Reading a minibinder's interface with phosphoribosylanthranilate isomerase

The starting design is a 70-residue, three-helix minibinder that rests its second helix and the preceding loop against phosphoribosylanthranilate isomerase from Candidatus Colwellbacteria. All structures and binding effects here are computed estimates, untested by experiment.

The target sequence, possibly one domain of the protein: MNNFQLFLEIARHLNKINITPILYGSLGLSIAIRTPLTINDVDILVPDEFIKEKWPELMEEVTSLDFELKDEKEHEFIRGAETIAFASYKTLEDVSFTTNDLQKTEEENVSFYTLSPEQCLAVYQYCLKDSYRQDTKKKTDSEKIILIENYLKKNNN

The starting binder: GAEEVERLYAELQEFLEGRPSNHLYLEWEALTVIAELIERFDSMSPEGQEAARRKARELLEKVKAARAAQ

Predicted starting complex, target first:
């Protein structure tokens, strides 16, 4: 199962509990700029309550799909070679976005949000400026910024 | 040769450029699979190489057909 199919499987179950997930991270970027990337995990944003008081409800839904909790602090789960990680919608507040600013997409009767190339750029620019981020992560962020900027120049009309 | 698969990949990229889509999975899958076929092409048997060309053509046409139907 490829990472996008994995995301859709998860998103279908989240929709059943009234969550419209945001497709985040390198998979979301790969889709936004139509460029295959190395994707090691699927990063998903959910409403803050599911990271906090409703965490047991989210955990129950994800474990019903045979995922095992690998890291509770990072909200990371594994199933064989497949890795997914959850974070809050509030992650976007750092770049001044809410779900109202995101494209809502329906694919195979699954609803989710995606970021535009410009919104991805803002995210990686914020990550690059973060003083707590490791230098190795900042090198990767810089490479992704170059890819996004090249995409935007190519499609600027 | 690998030239045809590379050309089909470029054609797909040009086809998608600047166009909104309701077929994100299909388009992402097509780009991803064809890119993988290019990467692995020289390690394939002649039969595998012909199958790769056919698969790339099929994916490009599938994307075009989906776009034509919307």
């Amino acid at each position: 199962m490829n990472n996008f199919q994995l995301f859709l499987e998860i998103a279908r179950h989240l929709n059943k509990i009234n969550i419209t997930p945001i497709l985040y991270g390198s998979l979301g970027l790969s889709i936004a700029i139509r460029t295959p990337l190395t994707i090691n995990d699927v990063d998903i944003l959910v409403p803050d309550e599911f990271i906090k008081e409703k965490w047991p409800e989210l955990m129950e839904e994800v474990t019903s799909l045979d995922f095992e909790l690998k890291d509770e602090k990072e909200h990371e789960f594994i199933r064989g070679a497949e890795t997914i990680a959850f974070a809050s919608y509030k992650t976007l507040e750092d770049v001044s976005f809410t779900t109202n600013d995101l494209q809502k997409t329906e694919e195979e009767n699954v609803s989710f949000y995606t970021l535009s190339p410009e919104q991805c750029l803002a995210v990686y620019q914020y990550c690059l400026k973060d003083s707590y981020r490791q230098d190795t992560k900042k090198k990767t962020d810089s490479e992704k910024i170059i890819l996004i900027e090249n995409y935007l120049k190519k499609n600027n009309n | 040769g690998a030239e045809e698969v590379e050309r089909l990949y470029a054609e797909l990229q040009e086809f998608l450029e600047g166009r909104p889509s309701n077929h994100l999975y299909l388009e992402w899958e097509a780009l991803t699979v064809i890119a993988e076929l290019i990467e692995r092409f020289d390690s394939m048997s002649p039969e595998g190489q012909e199958a790769a060309r056919r698969k790339a053509r099929e994916l490009l046409e599938k994307v075009k057909a989906a776009r034509a139907a919307q």

The binder's Leu24, Tyr25 and Trp28 cover a largely hydrophobic patch around the target's Phe4 and Ile31. Nearby, the binder's Leu16, Arg19 and Leu31 meet Arg34 on a target loop. Mutations always refer to the binder. Each candidate is made from the best design so far, called the reference, and compared with it.

The first candidate combines Y9T, L16R, N22H and E29H. Leu16 packs against target Arg34 and hydrogen-bonds to it through its backbone, while the other three only graze the target. This binder is predicted to grip less firmly than the reference. Arg16 adds hydrogen bonds to the target's Arg34 backbone and Thr35, but the packing goes, as does binder Arg19's hydrogen bond. Placing a positive charge beside Arg34 may be costly.

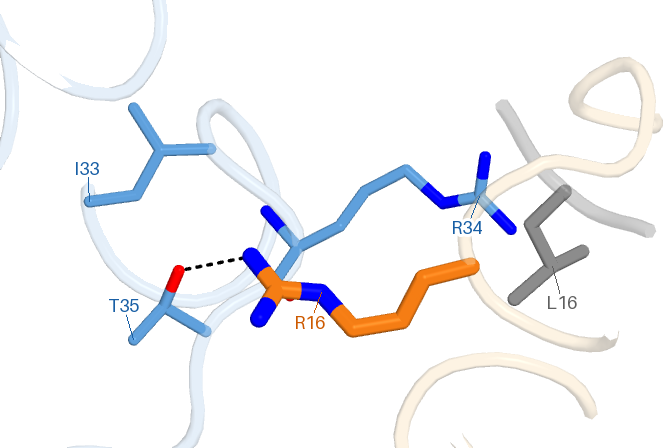
L16R near target Ile33, Arg34 and Thr35, with the old binder laid onto the new pose, the old side chain gray, the new one orange and target residues blue. These views use one predicted model apiece and draw its polar contacts as dashes; the description keeps to bonds found in a majority of the models.

Next come Y25F and E61A. Tyr25 hydrogen-bonds to target Asn2 and Gln5 and packs on Phe4, Gln5 and Glu107; Glu61 has no steady contact. The predicted advantage goes to the candidate, which becomes the reference. Phe25 settles among target Phe4, Ile31, Thr105, Glu107 and Phe112, and binder Glu27 gains a salt bridge to Arg34. Losing the hydroxyl probably lets the ring occupy a greasier spot, though Y25F is not tested alone.

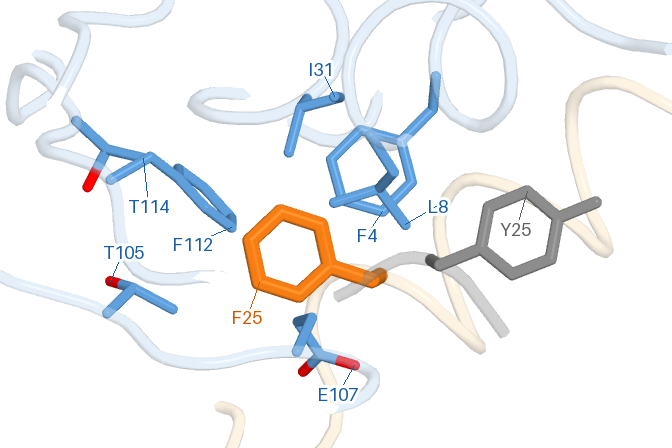
Y25F among target Phe4, Ile31, Thr105, Glu107 and Phe112.

V33G and R40E change second-helix residues with no steady target contact. Together they produce a predicted loss in binding. Neither new residue reaches the target, yet binder Trp28 stops packing on target Ser30, and other contacts shift. The cause is unclear and presumably indirect.

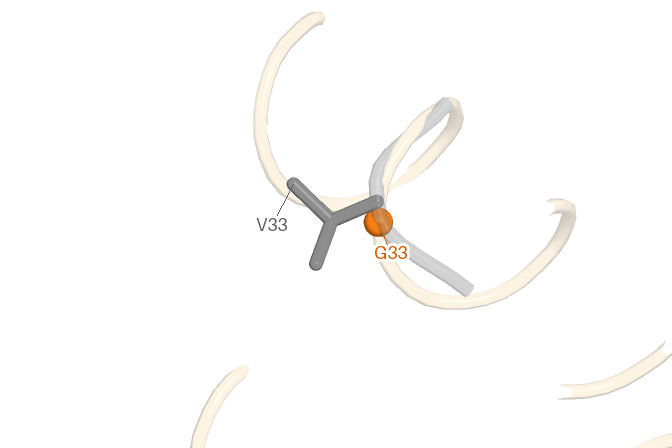
V33G, with no target residue close enough to draw.

L16M, L24V and F25L alter Leu16, now just brushing the target, Leu24, which packs on target Ile31 and Arg34, and Phe25 in its hydrophobic site. The candidate is expected to hold less firmly than the reference. Met16 packs on Arg34 and Val24 keeps the old partners, but Leu25 misses target Thr105 and Phe112. Leucine may fill this site less well than a ring.

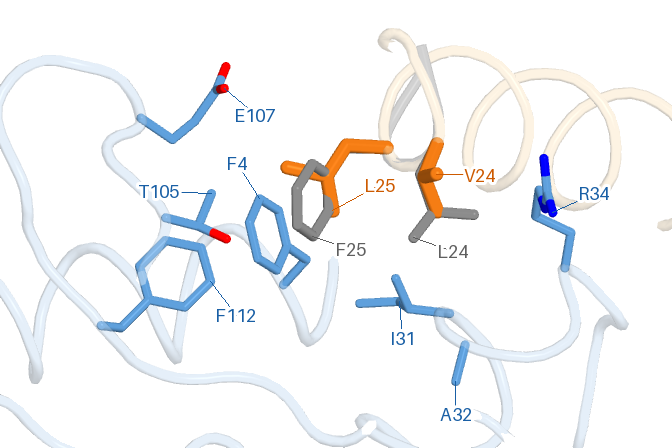
F25L and L24V near target Phe4, Ile31, Arg34 and Phe112.

E27R and W28Y replace Glu27, the salt-bridge partner of target Arg34, and Trp28, which packs on target Phe4, Leu27, Ser30 and Ile31 and hydrogen-bonds to Ser30. The prediction favors the reference by a wide margin. No reliable binding arrangement emerges. Charge repulsion with Arg34 and a smaller ring could both contribute.

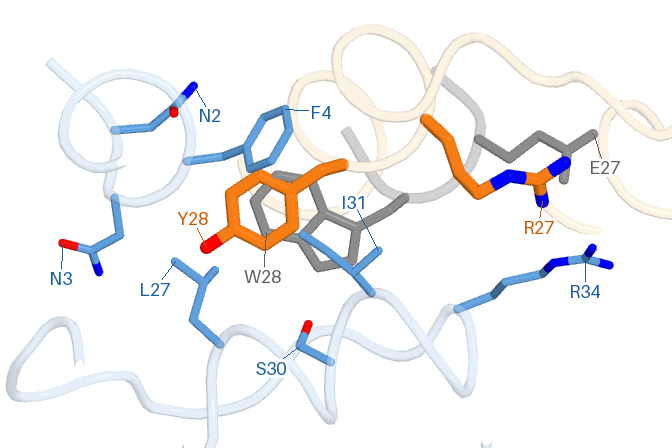
W28Y and E27R near target Phe4, Leu27, Ser30, Ile31 and Arg34.

R19Q and W28I change Arg19, whose backbone hydrogen-bonds to target Arg34, and the same tryptophan. They produce a large predicted loss, leaving the binder's placement uncertain. Glutamine could keep a backbone bond, so suspicion falls on isoleucine, which has neither tryptophan's broad face nor its hydrogen-bond donor.

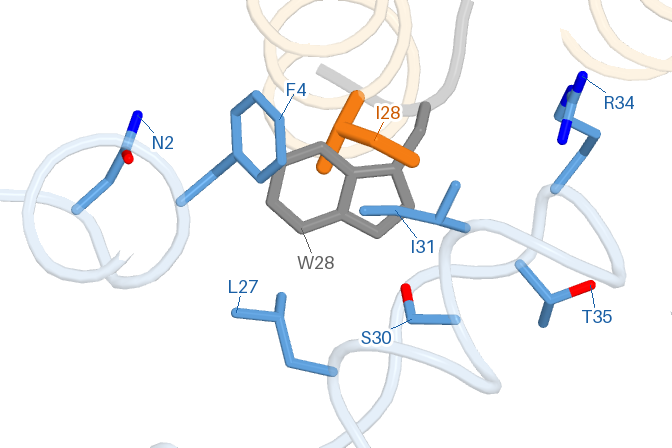
W28I near target Phe4, Leu27, Ser30 and Ile31.

Another candidate carries E17D, L24P and V33G. Glu17 grazes target Lys154 and Asn155, Leu24 packs on target Ile31 and Arg34, and Val33 has no steady contact. It is predicted to grip more firmly and becomes the reference. Asp17 forms a salt bridge with Lys154, and binder Glu29 gains a hydrogen bond to target Gln5. Pro24 scarcely meets Ile31, but proline near a helix start may steady the backbone. V33G also appeared in a losing candidate, so its own effect is unresolved.

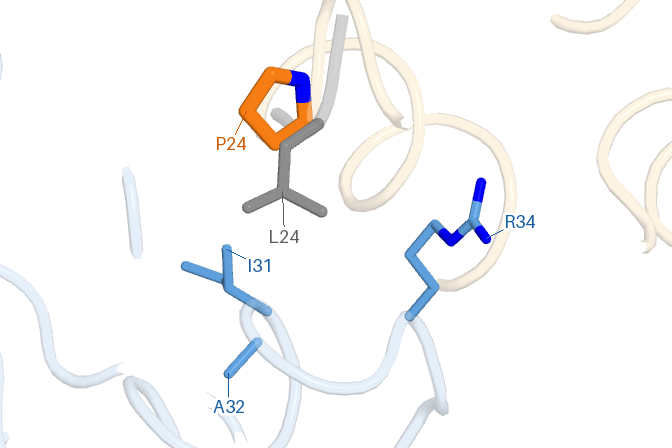
L24P near target Ile31, Ala32 and Arg34.

W28V and E29L replace Trp28 in the hydrophobic patch and Glu29, which hydrogen-bonds to target Asn2 and Gln5. In predicted binding, the reference is far ahead. The candidate has no dependable pose, plausibly because valine leaves much of the patch uncovered and leucine cannot make glutamate's hydrogen bonds.

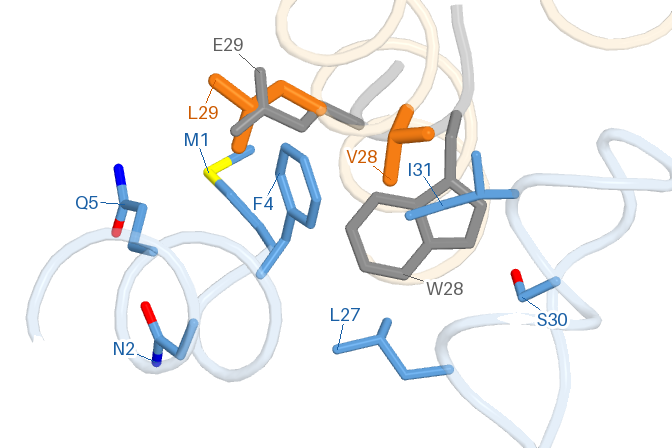
W28V and E29L near target Asn2, Phe4, Gln5 and Ile31.

S45D, K55E and A66R affect residues with no steady target contact. They produce essentially no net change in predicted binding, and the reference stays. The replacements also remain off the interface, which probably explains why their charges matter little.

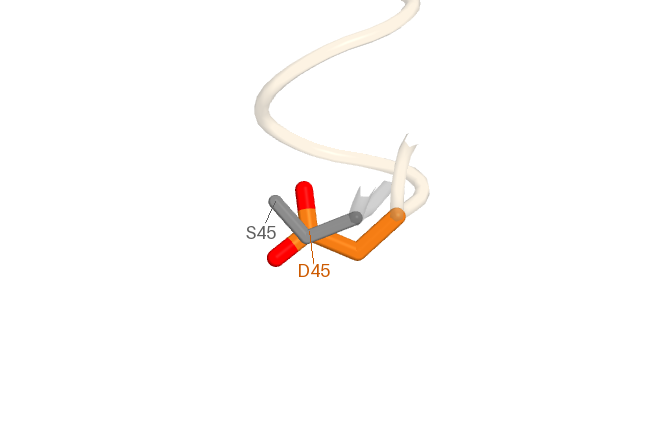
S45D, with no target residue near enough to show.

Q13E, S21N, N22D and K55E come next. Of the old residues, only Ser21 has a steady contact, packing on target Arg34. This binder is expected to hold more firmly and becomes the reference. Asn21 keeps that packing and hydrogen-bonds to the backbone of target Ile31 and Ala32, while binder Pro20 gains a backbone hydrogen bond to Arg34. Asparagine's longer reach is a likely reason, although the three new acids, which make no steady contact, may contribute.

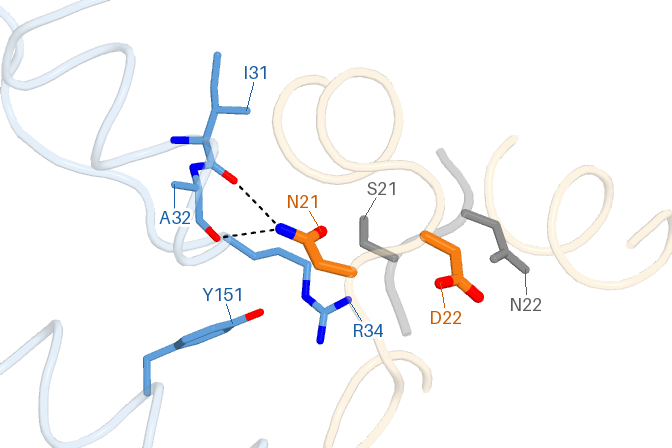
S21N and N22D near target Ile31, Ala32, Arg34 and Tyr151.

R19D, N21L and L31W alter Arg19, with its backbone bond to target Arg34, the newly hydrogen-bonded Asn21, and Leu31, which packs on target Arg34 and Pro36. The reference has a large predicted advantage. Trp31 additionally reaches target Thr35, but Asp19 loses contact, Leu21 only skims Arg34, and binder Leu16 and Asp17 lose their bonds. Extra bulk apparently cannot compensate for a loosened loop.

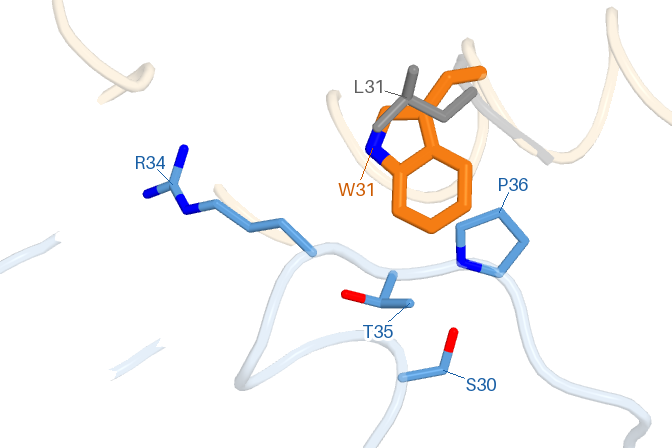
L31W beside target Arg34, Thr35 and Pro36.

E27Y and W28I replace the glutamate paired with target Arg34 and the tryptophan on the patch. They produce a predicted loss in binding. Tyr27 packs on Arg34 without a salt bridge, and Ile28 shifts from target Phe4 and Leu27 toward Thr35 and Pro36. Isoleucine at 28 can therefore support a modeled complex, but seems a poor substitute.

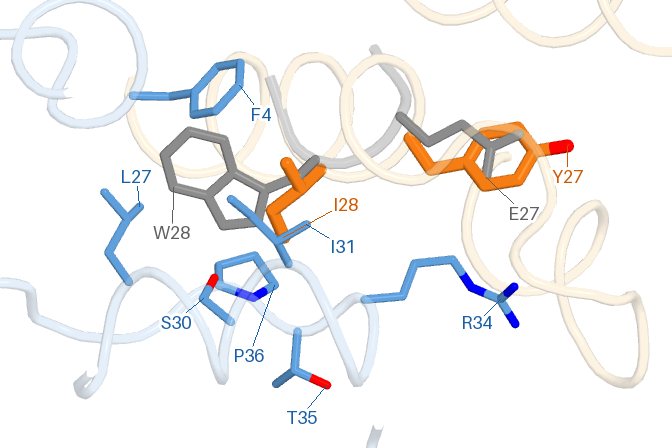
W28I and E27Y near target Phe4, Leu27, Ile31, Arg34 and Pro36.

D17P, P24K and F25S change Asp17, paired with target Lys154, Pro24, which brushes target Ile31, and Phe25, whose site now includes target Thr114. The predicted grip is far weaker than the reference's, with no convincing placement. Removing a salt bridge and an aromatic anchor together probably costs too much.

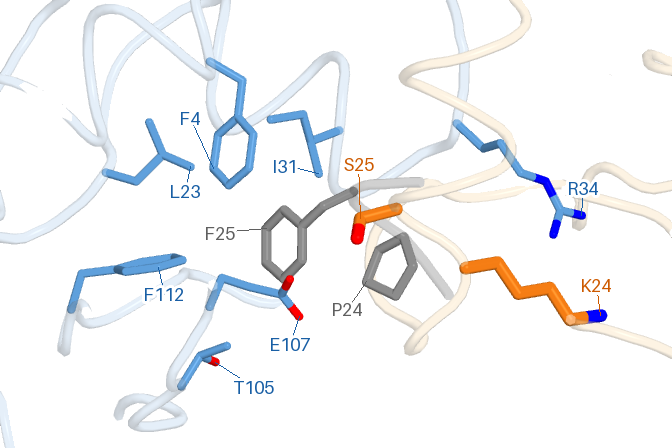
F25S and P24K laid onto the earlier pose, near target Phe4, Ile31, Arg34 and Phe112.

E27Q and E29I replace the glutamates that engage target Arg34 on one side and Asn2 and Gln5 on the other. The computed advantage lies heavily with the reference. No trustworthy pose is found even with both aromatic residues retained, suggesting that the flanking polar contacts help position the helix.

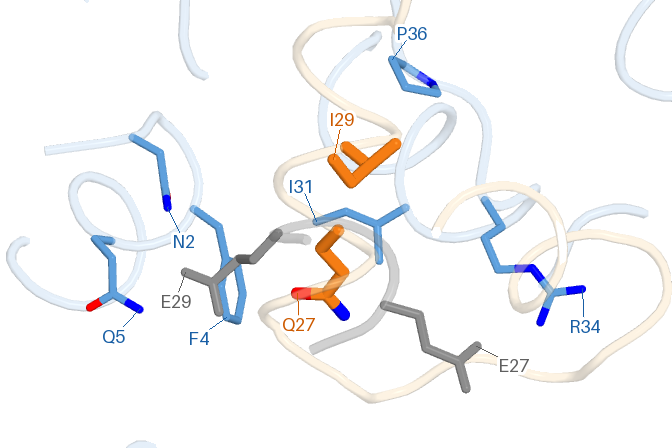
E29I and E27Q laid onto the earlier pose, near target Asn2, Gln5 and Arg34.

P24S and L31F change Pro24, lightly touching target Ile31, and Leu31, against target Arg34 and Pro36. They produce a large predicted loss, and the binder cannot be placed with confidence. Serine may loosen the helix start, or phenylalanine may crowd the target loop; the pair cannot separate these explanations.

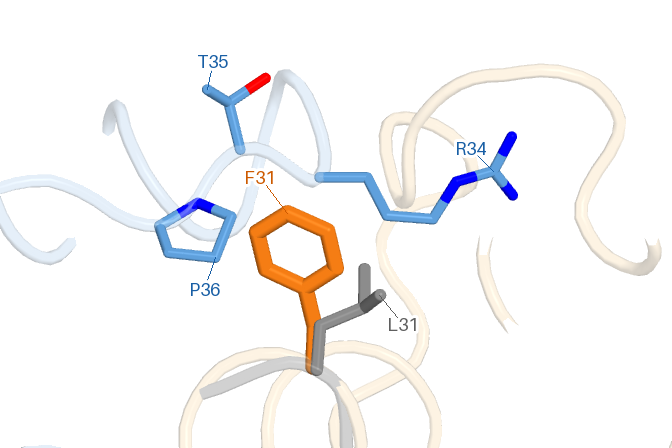
L31F laid onto the earlier pose, beside target Arg34, Thr35 and Pro36.

L16I, R19M and L31V all alter residues touching target Arg34: Leu16 by packing and a backbone bond, Arg19 by a backbone bond, and Leu31 by packing. This binder is predicted to grip less firmly than the reference. Met19 keeps its bond, but Ile16 keeps only the packing, and Val31 holds target Pro36 while losing Arg34. Valine may be too short to span both.

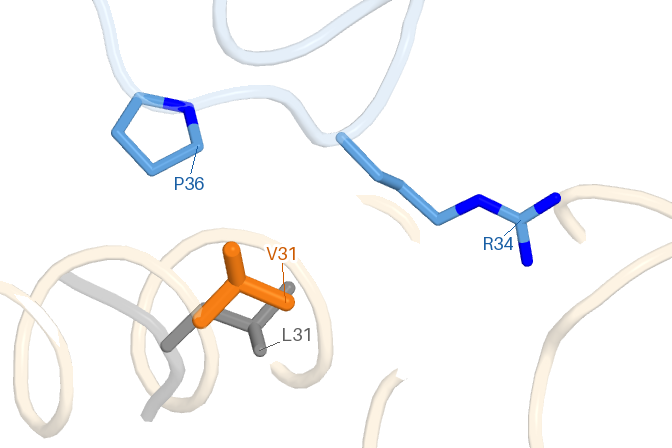
L31V near target Arg34 and Pro36.

Y9M, L16M and E27Q replace Tyr9, which grazes target Pro36, and Leu16 and Glu27, both bonded to target Arg34. The prediction strongly favors the reference. Met9 makes no steady contact, Met16 only packs, and Gln27 hardly reaches Arg34. Binder Arg19 and Asn21 also lose their earlier hydrogen bonds. Glutamine resembles glutamate in size, so the missing charge is a plausible cause.

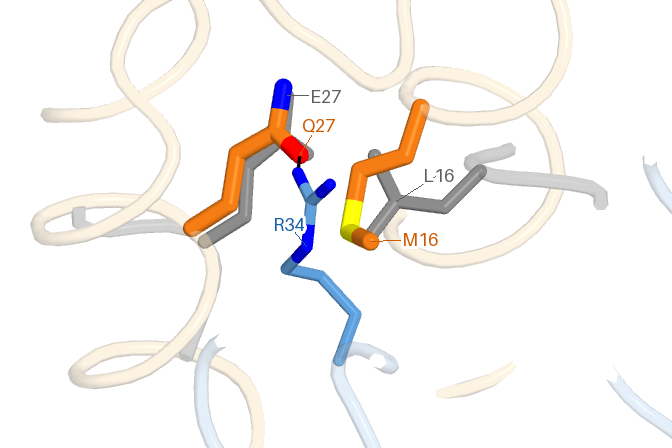
L16M and E27Q beside target Arg34.

D17Q, F25L, E27A and W28F change the salt-bridge partners of target Lys154 and Arg34 and both aromatics on the patch. They produce a predicted loss in binding. Gln17 bonds to the Lys154 backbone, Ala27 loses contact, Leu25 drifts from target Ile31 and Phe112, and Phe28 stays on the patch without the Ser30 hydrogen bond. These substitutes seem to preserve a complex with a poorer fit.

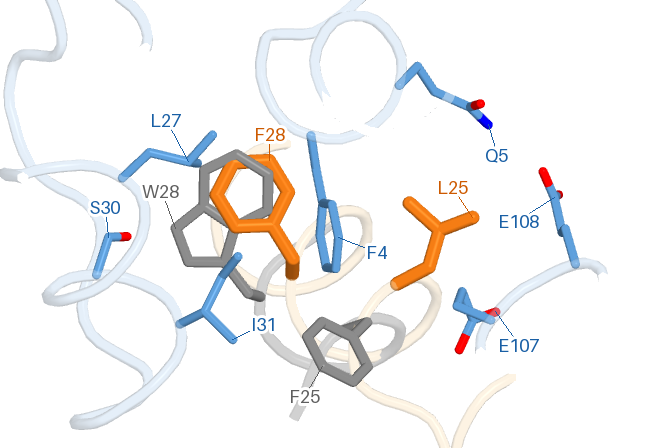
F25L and W28F near target Phe4, Leu27, Ser30, Ile31 and Glu107.

V5I, N21S, H23N and T32S alter Asn21, bonded to the backbone of target Ile31 and Ala32, and three residues with little or no contact. The candidate is expected to hold less firmly than the reference. Ser21 merely brushes target Arg34, and binder Leu16 and Pro20 lose their bonds to it. This near reversal of an earlier change supports the idea that Asn21 organizes the loop.

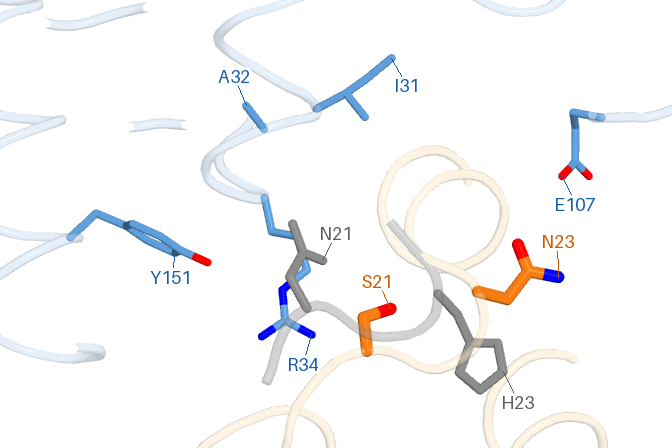
N21S and H23N near target Ile31, Ala32, Arg34 and Glu107.

The best design overall is the reference established with Q13E, S21N, N22D and K55E, which also inherits Y25F, E61A, E17D, L24P and V33G. Its modeled interface is confident, and it is predicted to bind far better than the start.

The final binder: GAEEVERLYAELEEFLDGRPNDHPFLEWEALTGIAELIERFDSMSPEGQEAARREARELLAKVKAARAAQ

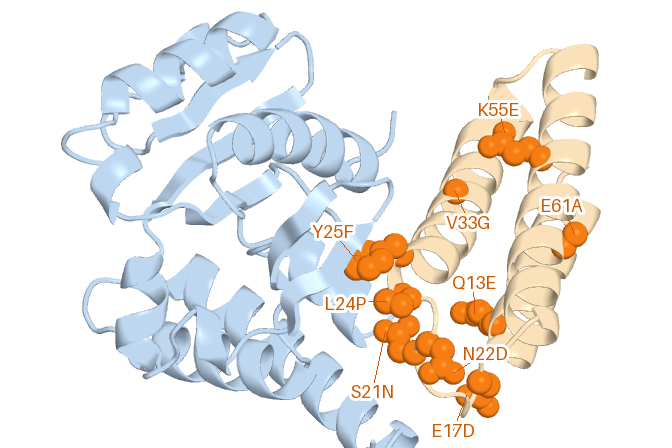
The final complex, with the target pale blue, the binder pale orange and side chains that differ from the start as orange spheres.

The predictions favor two aromatic anchors on the target's patch around Phe4 and Ile31: binder Phe25, reaching toward target Phe112, and binder Trp28, covering target Leu27 and hydrogen-bonding to Ser30. They also favor surrounding target Arg34 with an acid at binder position 27, leucines at 16 and 31, and backbone hydrogen bonds from 16, 19 and 20. At the edges, binder Asn21 suits the backbone of target Ile31 and Ala32, Asp17 suits Lys154, and Glu29 suits Asn2 and Gln5. Proline at 24 is worth keeping despite its slight contact.

The same predictions argue against shrinking either anchor, removing the acids at 17, 27 and 29, introducing positive side chains beside target Arg34, or resizing binder Leu31. Because every candidate combines mutations, these preferences are inferred from patterns, and no single residue's contribution is isolated.